The binder covered a surface of an N-acetyltransferase domain-containing protein that ran from an arginine-rich loop and its adjoining helix, across a second helix, to nearby strands.

Target sequence: MQRQVMIKQLSSVEDNIEELTDLLVDVVNDGASIGFLPPLTKEESRAYWDGVIQEDVRCLVIIENERVAGTVQLHVCMKKNGLHRAEIAKLMIHPSARRRGYGRKLLDAAETCAREDKRTLIVLDTRDGDPSNLLYQSHGYLFAGQIPYYARSETGELDATNYYYKLLK

Starting minibinder, 79 residues: QENFDYAERFGIKNYLDATDEQLEKVAEEKFKEFLRLVRAGVGTLGLFAKLSEEKLRKQFKDLIFDEVQDARDKAEAQQ

A model of the two together, with the target as the first chain:
Amino acid sequence: MQRQVMIKQLSSVEDNIEELTDLLVDVVNDGASIGFLPPLTKEESRAYWDGVIQEDVRCLVIIENERVAGTVQLHVCMKKNGLHRAEIAKLMIHPSARRRGYGRKLLDAAETCAREDKRTLIVLDTRDGDPSNLLYQSHGYLFAGQIPYYARSETGELDATNYYYKLLK
Amino acid sequence: QENFDYAERFGIKNYLDATDEQLEKVAEEKFKEFLRLVRAGVGTLGLFAKLSEEKLRKQFKDLIFDEVQDARDKAEAQQ
């Protein structure tokens, strides 16, 4: 049976709010370090998504057979001396949708979105030790540096973050 | 700075038509080579030296499957 896969940019979360709520809960409870600590409630997750669409945010979702399988955000810089810059944030793939290439597809889509908005520099950071480090390096992102003691883990320890960048042509 | 496909670097893309079981076996064989590079601190791979071998193996294999599936999808779209 063929999978129907598409990526789209959301202008509103309204039509996808229930699945986005579940996605974030499931990803955080699976151990992702994306600014939340487990356990994350559906109420907290919904509150986050209700506020996500802003002037400087491009929210992309990947949909498999009419269900949200993952998402990524592009945050464009609004400072006059940084209009060439954007940040990738909140890349997440539902645990049940792993090994399908969706993280790569979302990164490609975010980079296309950045080029369309005339952004030539993408920056991002991710927790040291997370699988996203291999993903970003494999997708042409360059390691810029590590900041120790950056984010608290669920065990109470402070984890380092790794910063990456990519210049778009 | 080019996109850097680990499946291609380790020659795994020759298995685009392989079964998942065959791909798992090849990925495990290539993981041994990848692990040596990590332990030797080659380039930025030294960042991964702190991970347990079990955790690193899972991450490497998941990445390889992602890359192979993305390549399979691209090949199918060209038919």

All structures and effects on binding described here were predicted by computation; none was measured. Each round made replacements in the baseline, the best binder up to that point.

## Round 1: Q1S

Q1S ranked better and became the baseline. The binder's N-terminal glutamine had rested against target L142, whereas the smaller serine found no lasting partner. The contacts did not explain the gain.

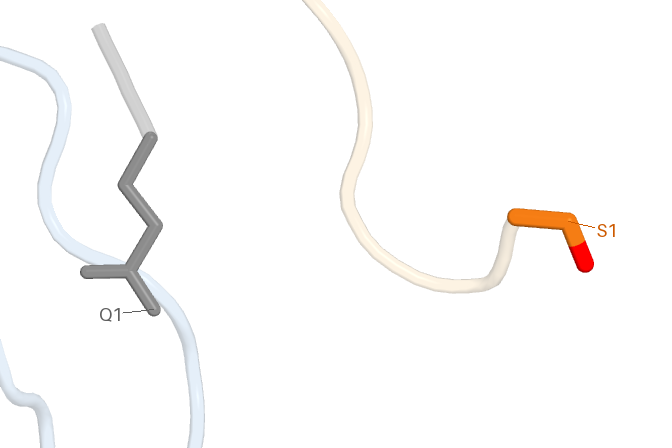
Q1S, with the old binder laid onto the new pose, the old side chain gray and the new orange; target residues, blue elsewhere, are too distant to be drawn. In every panel, a dashed line is a polar contact in that particular model; only those that persist from model to model count as bonds in the text.

## Round 2: Q59R

Q59R ranked far worse and was discarded. In binder helix 4, glutamine had hydrogen-bonded to the backbone of target G129 and lain against P131. The variant could not be placed reliably on the target, perhaps because a long, charged arginine did not suit so close an approach to that loop.

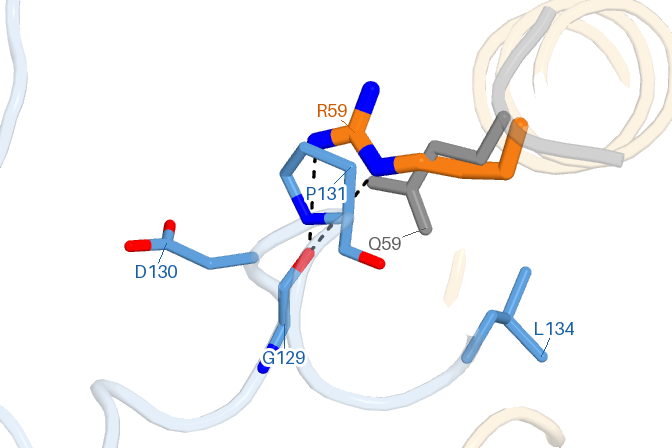
Q59R beside target G129, D130, P131 and L134.

## Round 3: L51M

With L51M, the ranking hardly moved, so leucine stayed. Either hydrophobic side chain at this binder loop position touched target G129. Contacts appeared elsewhere, including binder L47 with target N162, while binder L63 lost target L135, to no net benefit.

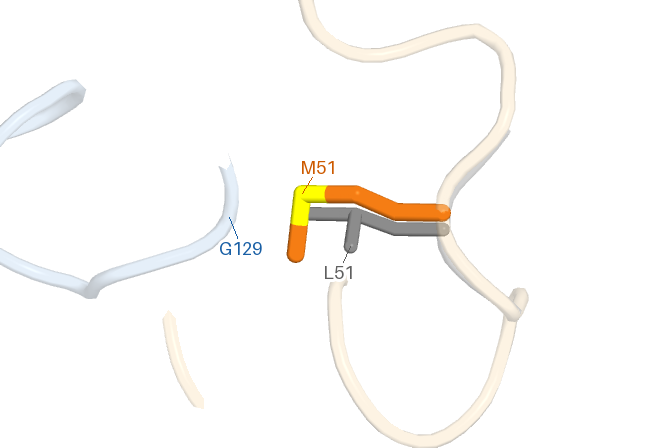
L51M beside target G129.

## Round 4: L47A

The replacement L47A ranked far worse and was dropped. Leucine in binder helix 3 had leaned on target F143, but alanine only grazed target D128. Binder N3 and L63 also lost target L142 and L135, respectively. Shortening the side chain probably removed useful hydrophobic cover from the aromatic ring.

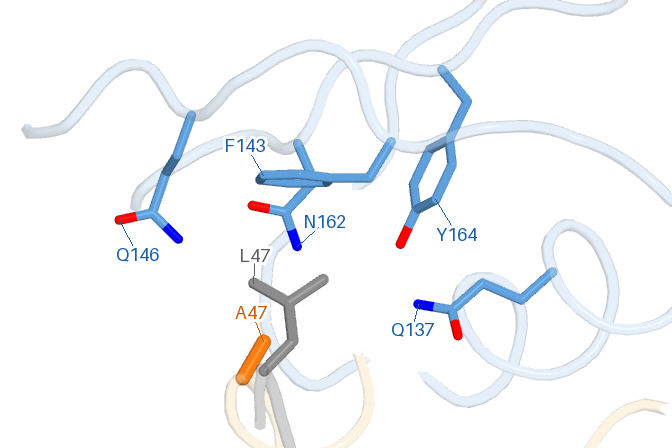
L47A with target Q137, F143, Q146, N162 and Y164.

## Round 5: F65M

F65M ranked worse, leaving the baseline intact. Both side chains, in binder helix 4, lay against target R99, though the same N3 and L63 contacts disappeared as in the previous round. A flat ring may have supported the arginine better than flexible methionine did.

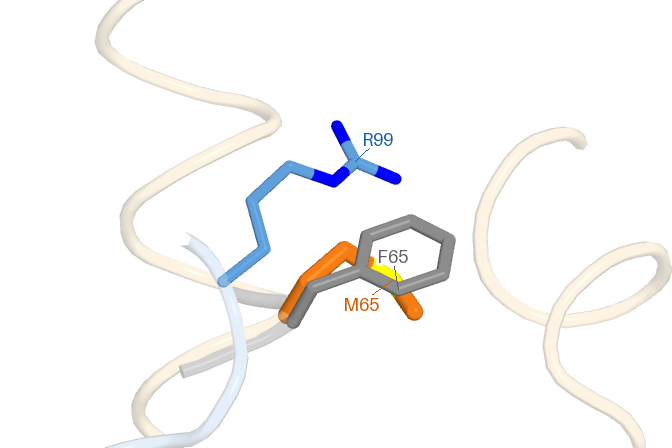
F65M beside target R99.

## Round 6: K50V, D66N and D73E

Together, K50V, D66N and D73E ranked far worse and were not kept. No dependable bound arrangement emerged. In the baseline, the binder's loop residue K50 only brushed target D128, while D73 in helix 4 formed a salt bridge with target K105. Binder D66 hydrogen-bonded to the backbone of target R99, R100 and G101. A carboxylate suits backbone amides in a positive loop, making neutral asparagine a plausible cause, but no variant isolated it.

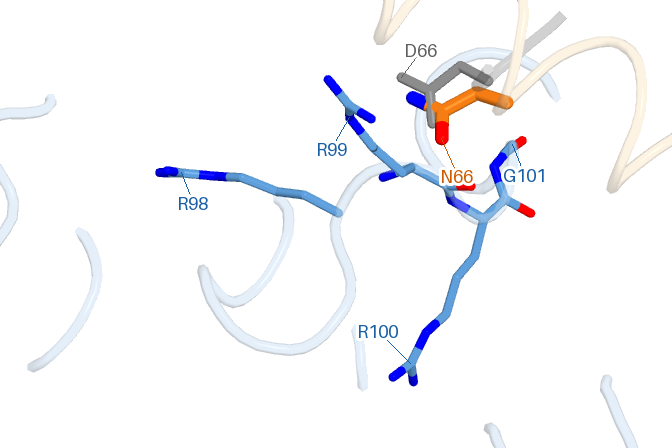
D66N, laid onto the earlier design's pose, with target R98, R99, R100 and G101.

## Round 7: E67L

E67L ranked better and was carried forward. Glutamate in binder helix 4 had formed a salt bridge with target R104; leucine gave this up but stayed against the arginine. Binder L63 lost target L135 and S138, and binder D70 lost its bridge to target K105. Nonpolar contact with arginine's long stem may have been worth more than a charge pair, which carries a cost in shedding water.

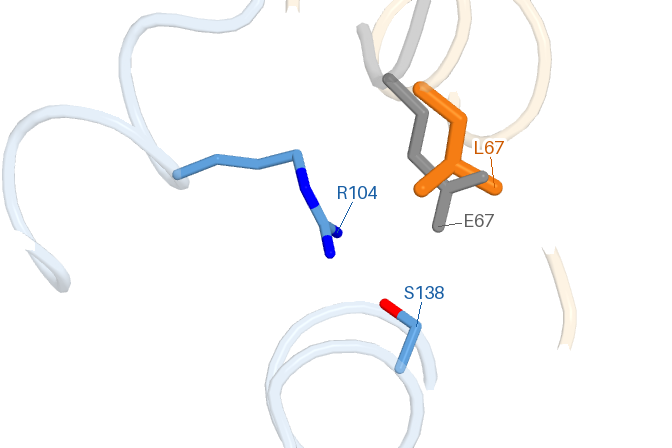
E67L with target R104 and S138.

## Round 8: E24Y

The design with E24Y ranked worse and was set aside. Glutamate had reached from binder helix 2 to form a salt bridge with target R99, while tyrosine made no persistent contact. Here a charge pair was lost with nothing in exchange, which probably explained the decline.

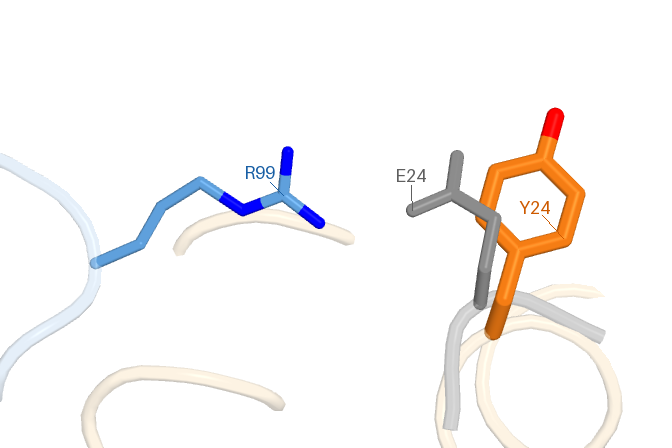
E24Y near target R99.

## Round 9: K13E

K13E left the ranking essentially unchanged and was not adopted. Neither residue at this binder loop position engaged the target steadily, which likely made the charge reversal tolerable. Binder L47 gained contact with target N162, again without evident benefit.

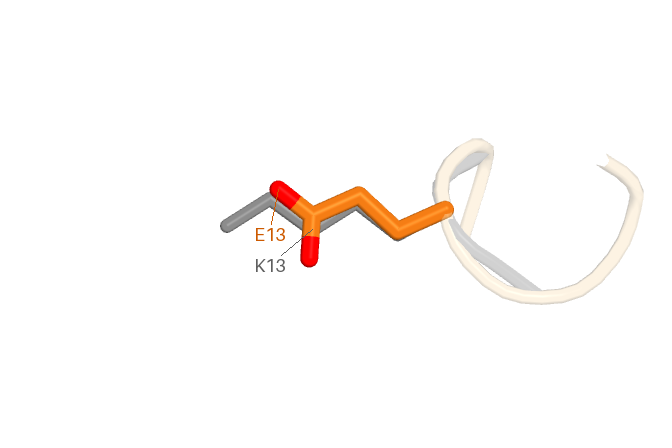
K13E, with no target residue near enough to be drawn.

## Round 10: Q59H

Q59H ranked worse, so glutamine remained. Histidine preserved both the hydrogen bond to the target's G129 backbone and the contact with P131, leaving no obvious explanation. Taken with Q59R, this suggested that the site preferred glutamine's slim, neutral amide to other hydrogen-bond donors.

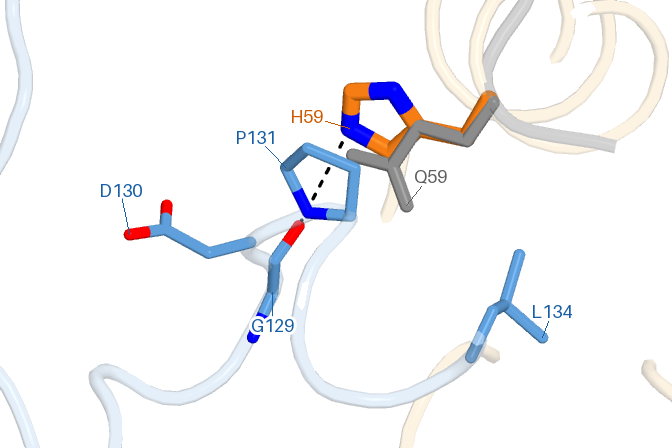
Q59H beside target G129, D130, P131 and L134.

## Round 11: K61D

The charge reversal K61D ranked worse and was rejected. Both residues, in binder helix 4, merely skimmed target R99. However, binder E24 lost its salt bridge to that arginine, binder D62 no longer nestled against it, and binder L63 lost target L134. Aspartate may have disturbed its acidic neighbours, even though the nearby target surface was positive.

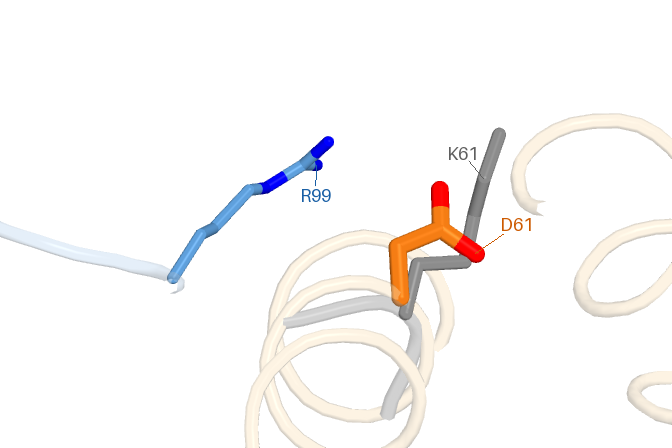
K61D near target R99.

## Round 12: T44P, L51V and E76A

The combination of T44P, L51V and E76A ranked better, and all three entered the baseline. In binder helix 3, threonine had hydrogen-bonded to target Q137 and touched F143; proline sat against Q137 and bonded to it through the binder backbone. Valine loosened the contact with target G129, and position 76 in helix 4 had no steady partner before or after.

Elsewhere, binder S1 settled against target F143 and hydrogen-bonded to its backbone, binder L47 gained target N162, and binder N3 lost a bond to the backbone of target Y141. Proline's rigidity may have helped seat this region, but the credit could not be divided among the replacements.

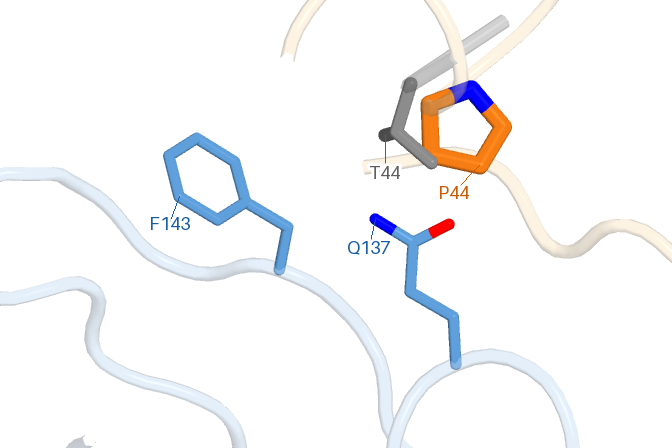
T44P with target Q137 and F143.

## Round 13: E24L, P44Q and L47R

E24L, P44Q and L47R ranked far worse as a set, and the baseline stood. Binder L24 could not keep the salt bridge to target R99. Binder Q44 exchanged target Q137 for F143, bonding to its backbone, while binder R47 stayed on F143 and hydrogen-bonded to target Y164. The binder's N-terminus lost its hold on target L142 and F143. The new hydrogen bonds apparently did not repay these losses, though no single replacement could be blamed.

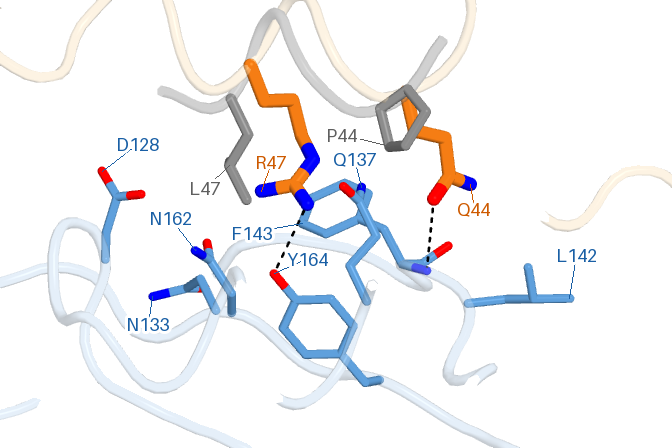
L47R and P44Q amid target residues including Q137, L142, F143, N162 and Y164.

## Round 14: F4M, F48N and D70S

A variant carrying F4M, F48N and D70S ranked far worse and was abandoned. Its position on the target was uncertain. Previously, the binder's loop residue F4 had scarcely reached target Q137, F48 in helix 3 had covered target N133, L134 and Q137, and D70 in helix 4 had formed a salt bridge with target R104. Losing the aromatic cover, the charge pair or both could have been responsible.

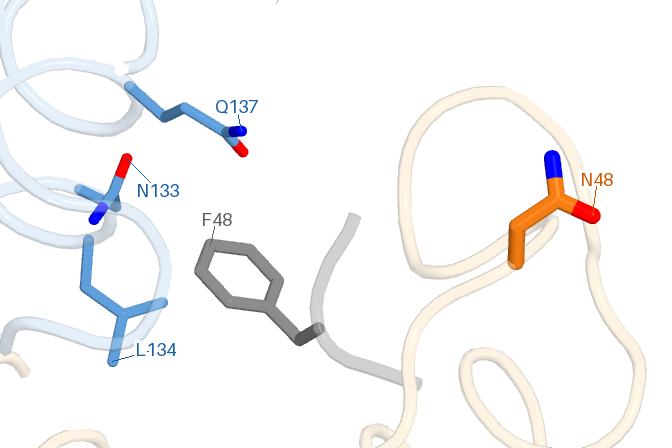
F48N, laid onto the earlier design's pose, with target N133, L134 and Q137.

## Round 15: K55Q

K55Q ranked about level with the baseline and was not retained. Lysine in binder helix 4 had only grazed target G129, and glutamine had no stable contact, consistent with a peripheral position. Binder D73 gained packing against target K105, while binder S1 lost its packing against target F143.

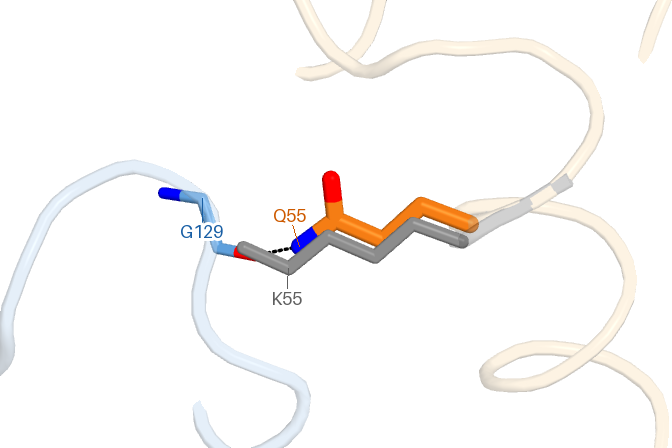
K55Q near target G129.

## What the predictions favored

The best design came from round 12 and carried Q1S, T44P, L51V, E67L and E76A. It ranked far better than the start, with a confidently predicted interface.

Final sequence: SENFDYAERFGIKNYLDATDEQLEKVAEEKFKEFLRLVRAGVGPLGLFAKVSEEKLRKQFKDLIFDLVQDARDKAAAQQ

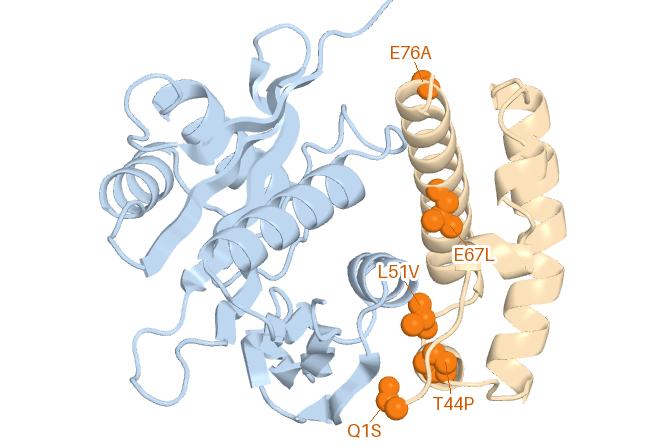
The final complex, with the target pale blue, the binder pale orange and side chains that differ from the start as orange spheres.

Against the target's basic stretch from R99 to K105, the predictions favored a mixture of acidic and hydrophobic binder residues. Single replacements supported glutamate at 24, an aromatic ring at 65 and leucine at 67. Binder D62, D66, D70 and D73 supplied salt bridges or hydrogen bonds to the target backbone, although none was tested alone.

Across the rest of the site, the preferred binder had glutamine at 59 for the backbone of target G129 and a sizeable hydrophobic residue at 47 for target F143. Binder Y6, F34, F48 and L63 gathered around target L134. Serine was favored at binder position 1, and proline at 44 as part of a combination.

The predictions argued against shrinking binder L47, putting arginine or histidine at 59, giving up the E24 salt bridge or the F65 ring, and adding an acid at 61 simply because the target nearby was positive.